Side-chain choices for a nanobody against a DUF493 protein

The starting design is a 115-residue nanobody that sits against a DUF493 domain-containing protein from Sphingobacteriaceae, mainly through its CDR2 and CDR3 loops. Every structure and binding outcome here is computed rather than measured.

Target sequence: MSELNNNINIEDIQDGDNNKDFYTNFREKLIAVEKFPSLYKFKFIVKADLEKIAQVKQVFTHASTKYAEKESSGGKYKSITVETFVNNADEVIDYYKEVSKIESVIML

Starting nanobody: QLQLVESGGGLVQAGGSMRLSCAASRNSNLPVVGWHRQAPGKQRELVAKIILGNTLNADSVKGRFTISRDNTKNTVYLQMNSLKVEDTAVYYCAAVDEDDLEIYWGQGTQVTVSS

The two are predicted to dock like this:
Amino acid sequence: MSELNNNINIEDIQDGDNNKDFYTNFREKLIAVEKFPSLYKFKFIVKADLEKIAQVKQVFTHASTKYAEKESSGGKYKSITVETFVNNADEVIDYYKEVSKIESVIML
Amino acid sequence: QLQLVESGGGLVQAGGSMRLSCAASRNSNLPVVGWHRQAPGKQRELVAKIILGNTLNADSVKGRFTISRDNTKNTVYLQMNSLKVEDTAVYYCAAVDEDDLEIYWGQGTQVTVSS
């Protein structure tokens, strides 16, 4: 099967994901809509690959952390919902930055 | 299955403006939507996307392109200003559908910027 078929995804294109302006704007949105400290829900989509799932889970070490997983309809992807305690918007951003180091993870 | 249909492409002079539209075939929860482009002989590249409720633009289009969406019309837009010849490409809409966790692509619309 061609690597271009269904293998093109948003996160495989190397532009813009760690842009300073993005995180600055995201921080402002978080502060405006979230009341910290709180339990924050992250949602990611990864290839249905146990190593990728484990890499995401390794980022979240706080004792409050809970996971939920859901498989895509075609079975190629999984979503991972991570709920964990955060003190402020910067902690949320730090989690997103750490997860962004994992190849082919889509942040929801 | 979700379908994405791009429109609004065509021929435009350098320095001009153009707005692309991407209509989704059904009312879906699309947490990530975006525009990519592929110029002749080049790899497809991100142009702009909406992710985590915020916009993310490629460096090459910052200050010139603006992505937006209208959820009442299930439509994503790309406003392109100050167009340059190097913006010539096929522009593709992409989205992640939260309901089935699949990634969808449109067929593309040609944008040609003449000097």

Numbering is sequential, with no antibody scheme. In CDR2, Ile51, Leu52, Asn54 and Leu56 gather around Phe22 on a target helix. In CDR3, Leu101 rests on the target's strands, while Asp100 and Glu102 hydrogen-bond to an adjoining target loop. Each round mutates the best nanobody so far, called the parent sequence.

In round 1, is leucine 56 to arginine likely to make the binder stickier toward the target?

Result: No, likely far less sticky. Leucine lies against target Asn19 and Phe22, whereas the variant cannot be placed reliably. A long, charged side chain may suit this aromatic surface poorly.

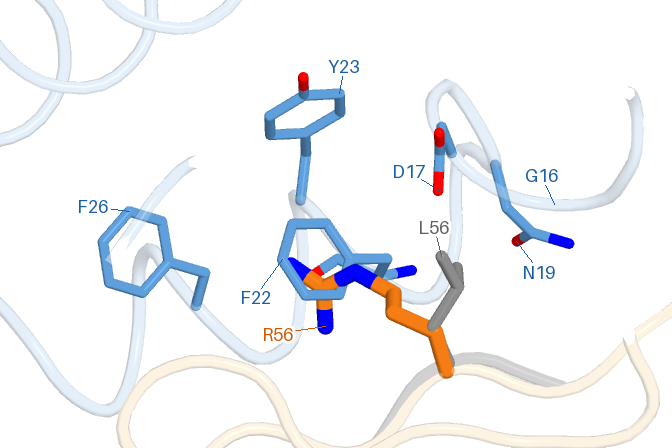
Leucine 56 to arginine is overlaid on the parent's pose near target Asn19 and Phe22, with the old side chain gray, the new one orange and target residues blue. Here and below, any dashes link polar atoms that lie close in one sampled model; only those that persist from model to model count as bonds in the text.

Is the round 2 variant, isoleucine 51 to alanine with glutamate 98 to tyrosine, predicted to be the better binder?

Result: No, predicted far worse. Ile51 touches target Phe22 and Met107, and Glu98 forms a salt bridge with target Lys43. The variant has no dependable pose, and lost bulk or lost charge could be responsible.

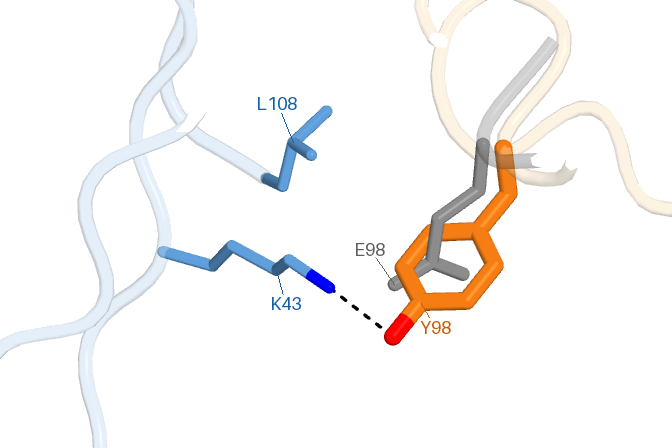
Glutamate 98 to tyrosine, beside target Lys43 and Leu108.

In round 3, how would you characterise the effect of leucine 56 to tyrosine?

Result: Unfavourable, with predicted binding suffering greatly. Leucine's fit against target Asn19 and Phe22 gives way to an uncertain placement. An aromatic neighbour apparently does not guarantee room for another ring.

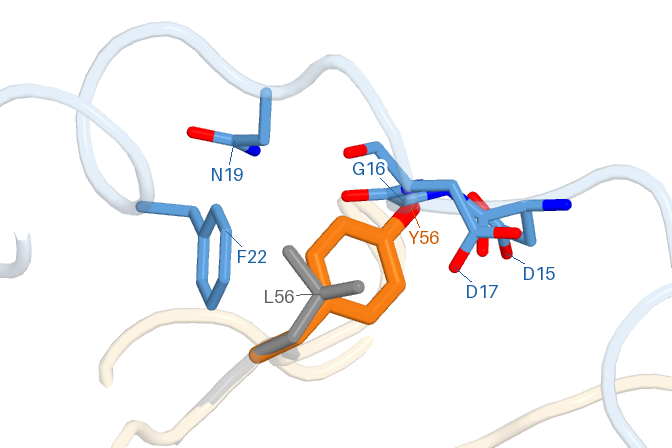
Leucine 56 to tyrosine, overlaid on the parent's pose near target Asn19 and Phe22.

Where does round 4, leucine 101 to valine, stand relative to the parent sequence?

Result: Ahead in predicted binding, and it becomes the parent sequence. Valine keeps leucine's contacts with target Ile45, Lys70, Ser72 and Ser79 and adds Tyr77 and Lys78. Its compact shape probably nestles closer to the strands, although binder Glu102 loses a hydrogen bond to target Ser72.

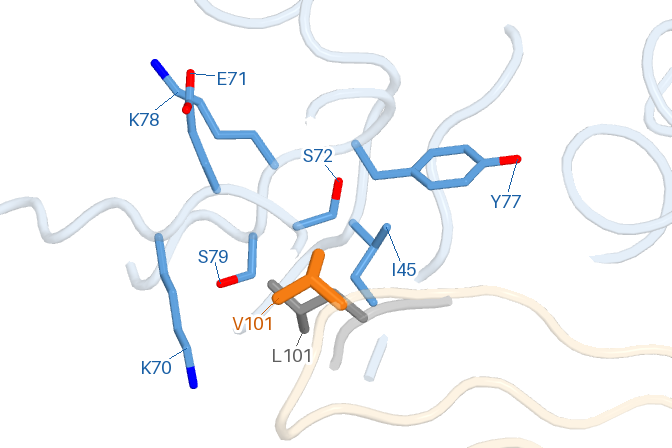
Leucine 101 to valine, among target Ile45, Tyr77 and Lys78.

Does round 5, leucine 52 to isoleucine with leucine 56 to tyrosine, bring gain, loss or no change?

Result: A large predicted loss. Both leucines touch target Phe22, with Leu52 also reaching target Phe26, Tyr96, Met107 and Leu108, but the variant finds no convincing arrangement. Tyr56 fares badly alone, so we cannot judge Ile52.

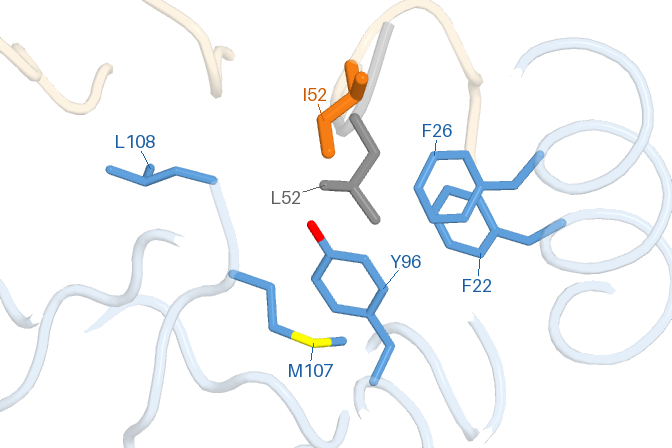
Leucine 52 to isoleucine, among target Phe22, Phe26 and Tyr96.

In round 6, are asparagine 54 to leucine and asparagine 57 to tyrosine likely to make the binder stickier?

Result: Yes, likely stickier, and both carry forward. Position 54 keeps target Phe22 and trades a hydrogen bond with target Lys29 for contact with Asn25 and Phe26. That lysine now bonds to binder Leu52's backbone, while binder Lys49 loses its bond to target Ile13. Asn57 only grazes the target and Tyr57 makes no lasting contact, so nonpolar packing at 54 is the likelier cause, though it is not isolated.

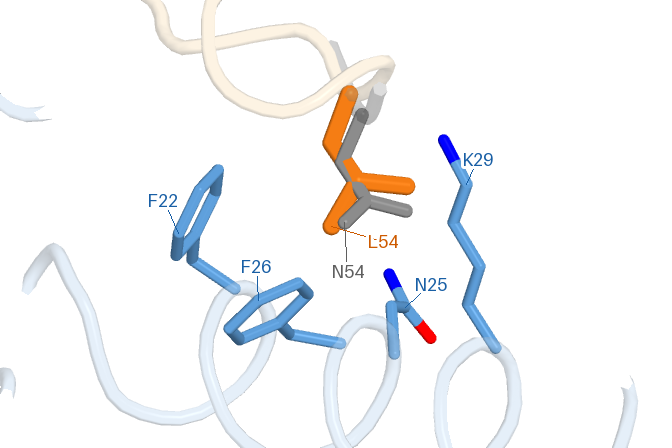
Asparagine 54 to leucine, beside target Phe22, Asn25, Phe26 and Lys29.

Is the round 7 variant, valine 101 to glutamine with glutamate 102 to leucine, predicted to bind better?

Result: No, predicted far worse, with no trustworthy placement. Glutamine puts a longer, polar group where valine fits the strands, and leucine lacks the side-chain hydrogen bonding that glutamate can offer target Ser73 and Gly74. Either could matter.

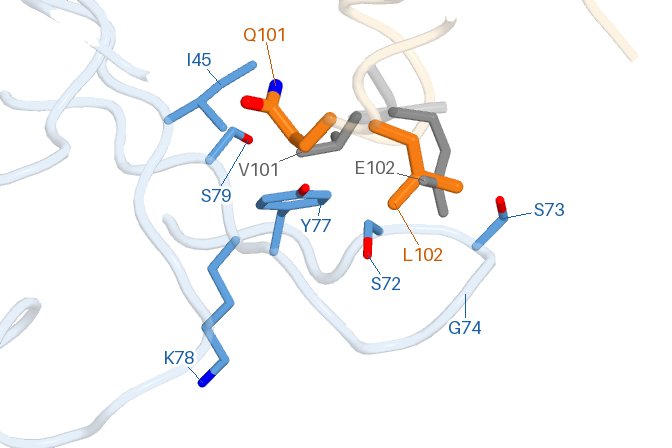
Valine 101 to glutamine and glutamate 102 to leucine, overlaid on the parent's pose near target Ile45, Ser73 and Gly74.

In round 8, how would you characterise isoleucine 51 to valine with leucine 54 to valine?

Result: Favourable, as predicted binding improves, and both join the parent sequence. Position 51 still meets target Phe22, and 54 still meets target Phe22, Asn25 and Phe26. Binder Val101 additionally reaches target Glu71, but such similar contacts do not really explain the gain.

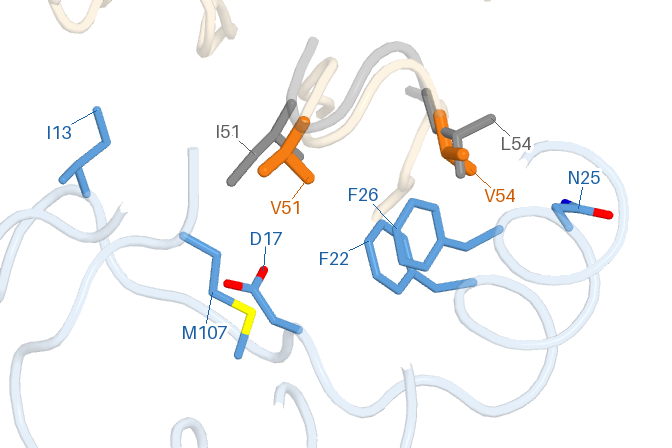
Isoleucine 51 and leucine 54, each changed to valine, near target Phe22, Asn25 and Phe26.

Where does round 9, valine 32 to tyrosine with lysine 49 to histidine, stand against the parent sequence?

Result: Far behind in predicted binding. Val32 brushes target Ile106, Met107 and Leu108, whereas tyrosine hydrogen-bonds to the backbone of target Ile13. Position 49 stays peripheral. Binder Asp100 loses its backbone bond to target Ser73, suggesting that a new contact can cost a more useful one elsewhere.

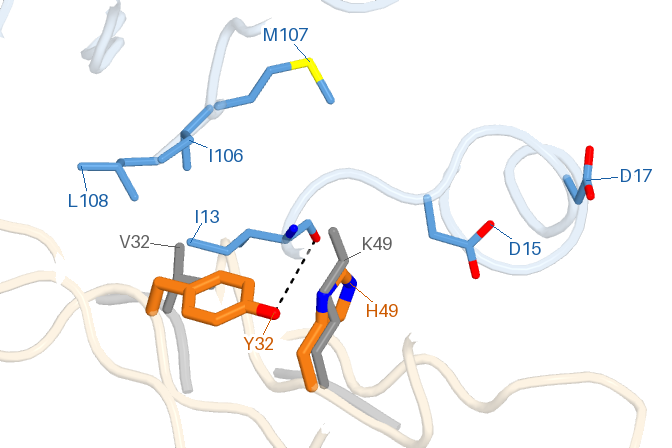
Valine 32 to tyrosine and lysine 49 to histidine, near target Ile13, Asp15 and Ile106.

Gain, loss or no change from round 10, leucine 52 to tryptophan with aspartate 100 to isoleucine?

Result: A large predicted loss, leaving the binding geometry unresolved. Tryptophan may overfill leucine's place among the target's aromatic rings, or isoleucine may disturb Asp100's backbone bond to target Ser73.

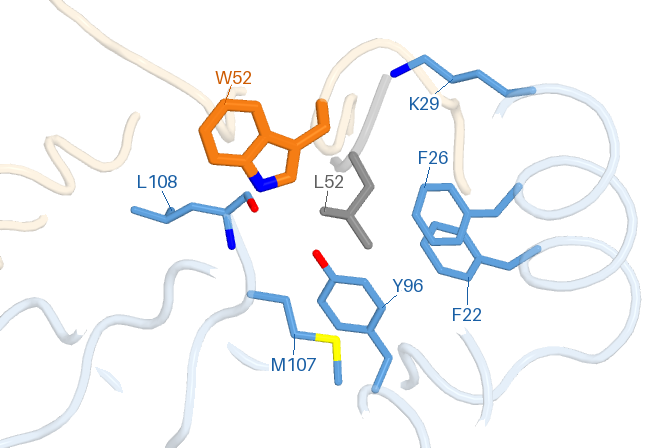
Leucine 52 to tryptophan, overlaid on the parent's pose among target Phe22, Phe26 and Tyr96.

In round 11, are leucine 52 to asparagine and valine 54 to leucine likely to make the binder stickier?

Result: No, likely far less sticky. Asn52 hydrogen-bonds to the backbone of target Leu108 but gives up leucine's aromatic contacts. Position 54 exchanges target Asn25 for Lys29, and binder Val96 leaves target Ile106. Since Leu54 is tolerated in round 6, suspicion falls mainly on the polar residue at 52.

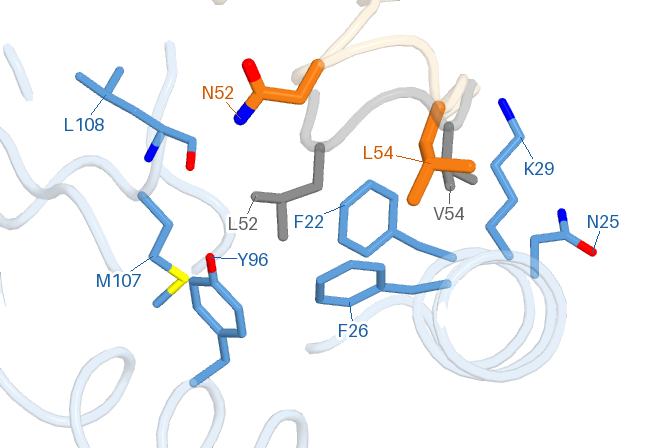
Leucine 52 to asparagine and valine 54 to leucine, near target Phe22, Phe26 and Leu108.

Is the round 12 variant, valine 101 to glutamate, predicted to be the better binder?

Result: No, predicted worse. Glutamate forms salt bridges with target Lys43 and Lys70 but loses valine's contacts with target Glu71, Tyr77 and Lys78. The charge pairs probably cannot repay the poorer fit and the cost of shedding water.

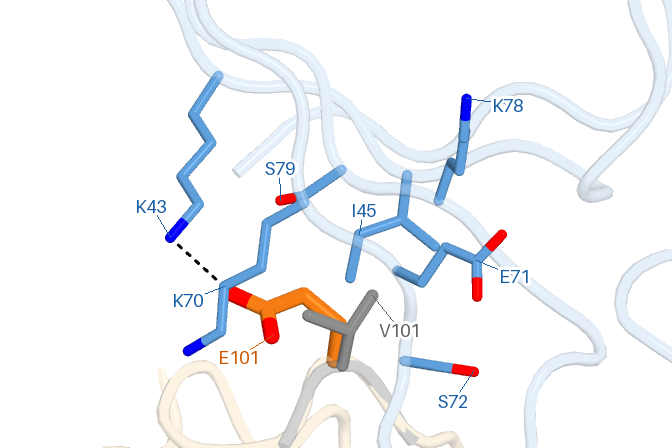
Valine 101 to glutamate, near target Lys43, Ile45 and Lys70.

In round 13, how would you characterise valine 101 to leucine?

Result: Unfavourable, as predicted binding suffers. Leucine also loses target Glu71, Tyr77 and Lys78, and binder Asp99 loses its backbone bond to target Lys70. This mirrors round 4 and suggests that shape matters here beyond being nonpolar.

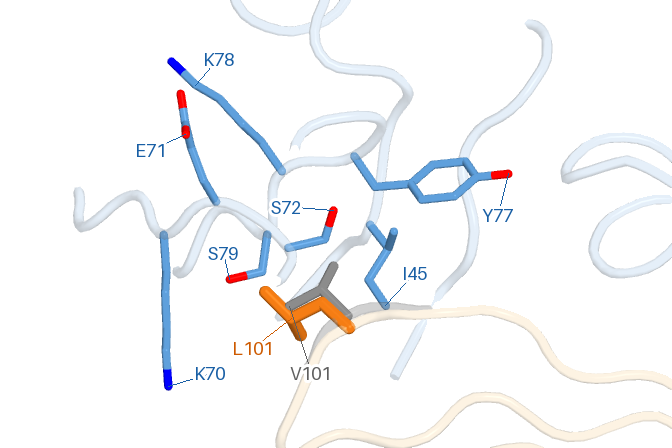
Valine 101 to leucine, among target Lys70, Glu71, Tyr77 and Lys78.

Where does round 14, valine 32 to alanine with valine 101 to leucine, stand against the parent sequence?

Result: Far behind in predicted binding, without a settled pose. Leu101 alone is less damaging, so Val32 may matter more than its faint contact around target Met107 implies, perhaps by supporting the binder's loops.

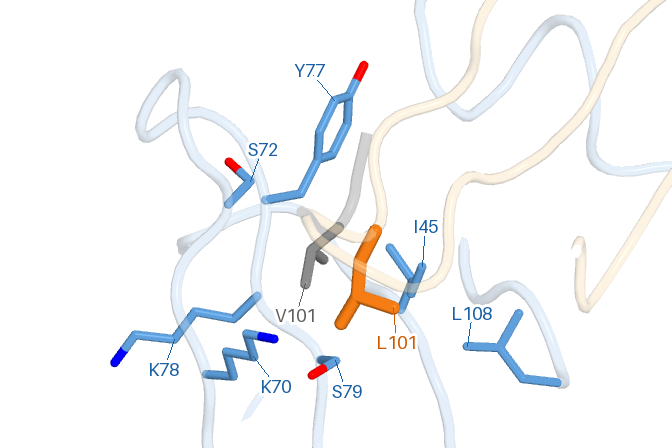
Valine 101 to leucine, overlaid on the parent's pose near target Ile45 and Tyr77.

Gain, loss or no change from round 15, leucine 56 to arginine in the current parent sequence?

Result: A large predicted loss. Arginine keeps leucine's contact with target Phe22 and adds hydrogen bonds to target Asn19 and the Asp12 backbone, while binder Val101 loses target Glu71. These contacts hardly explain so large a drop, though partly burying a charge might.

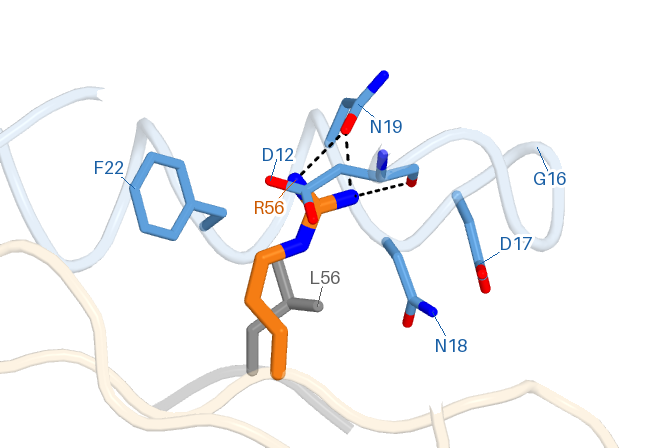
Leucine 56 to arginine, near target Asp12, Asn19 and Phe22.

In round 16, is aspartate 100 to tyrosine likely to make the binder stickier?

Result: No, likely far less sticky. The backbone bond to target Ser73 disappears, tyrosine only skims that loop, and binder Glu102 no longer rests on target Ser72. A side chain can matter to a backbone bond, presumably by shaping its own loop.

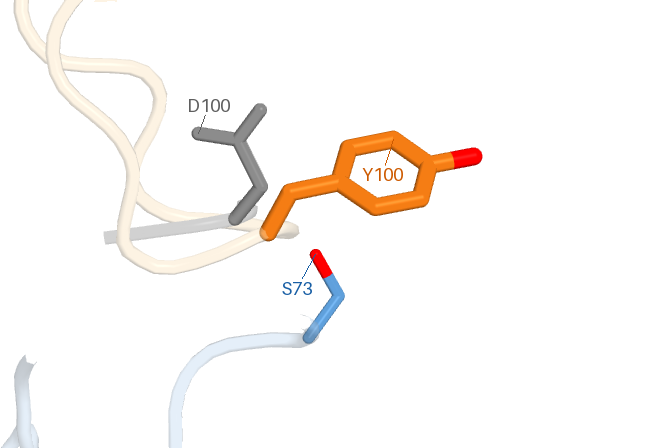
Aspartate 100 to tyrosine, beside target Ser73.

Is the round 17 variant, leucine 56 to phenylalanine with isoleucine 103 to tyrosine, predicted to bind better?

Result: No, predicted far worse. Leu56 meets target Phe22, and Ile103 meets target Ile10, Tyr77 and Ile106. With rings at both positions no clear pose emerges, possibly because of crowding at either site.

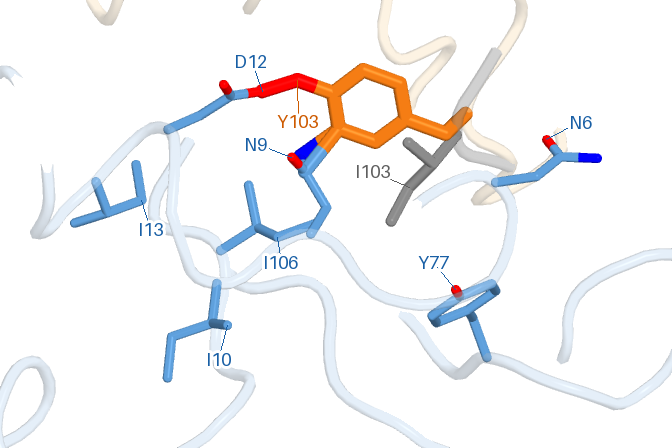
Isoleucine 103 to tyrosine, among target Ile10, Tyr77 and Ile106.

In round 18, how would you characterise leucine 52 to glutamate with leucine 56 to arginine?

Result: Unfavourable, with predicted binding suffering greatly and the placement uncertain. Two charges replace leucines that cover target Phe22. Arg56 is damaging alone, so the cost of Glu52 remains unknown.

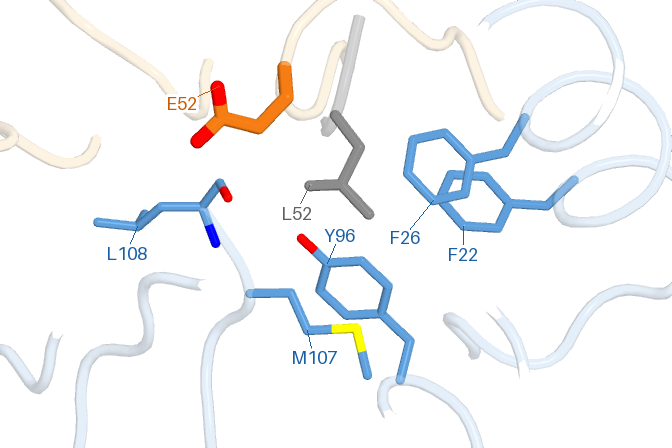
Leucine 52 to glutamate, overlaid on the parent's pose among target Phe22, Phe26 and Tyr96.

The best design is the round 8 variant, predicted to bind far better than the start, with a confidently modelled interface. It differs from the start by Val51, Val54, Tyr57 and Val101.

Final nanobody: QLQLVESGGGLVQAGGSMRLSCAASRNSNLPVVGWHRQAPGKQRELVAKIVLGVTLYADSVKGRFTISRDNTKNTVYLQMNSLKVEDTAVYYCAAVDEDDVEIYWGQGTQVTVSS

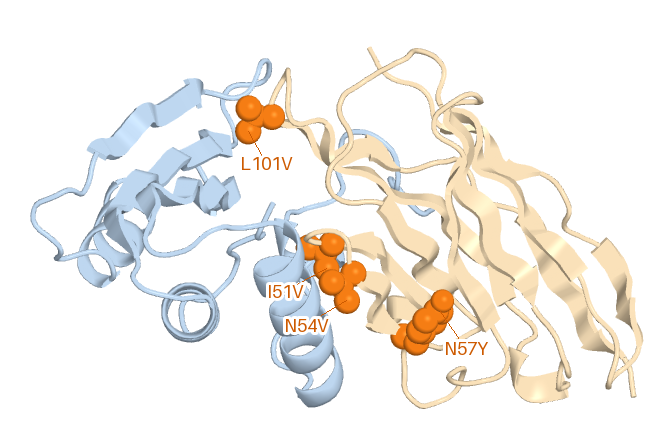
The whole final complex shows the target pale blue, the binder pale orange and side chains that differ from the start as orange spheres.

What, then, does this target want from a binder? Around its Phe22 and Phe26, the predictions favour moderately sized nonpolar side chains, with leucine at binder positions 52 and 56 and valine at 51 and 54. Against its strands, they prefer valine at 101 to leucine or glutamate, with binder Val96 and Ile103 covering target Ile106 nearby.

They also favour keeping the polar contacts. Binder Asp100 and Glu102 hold the target's Ser73 loop, while binder Glu98 and Lys62 pair with target Lys43 and Asp21 respectively, though of these only Asp100 is tested alone. The predictions argue against arginine or tyrosine at 56 and tyrosine at 100 and, less directly, against polar or bulky residues at 52. Overall, they favour a compact fit over extra hydrogen bonds or salt bridges that come at its expense.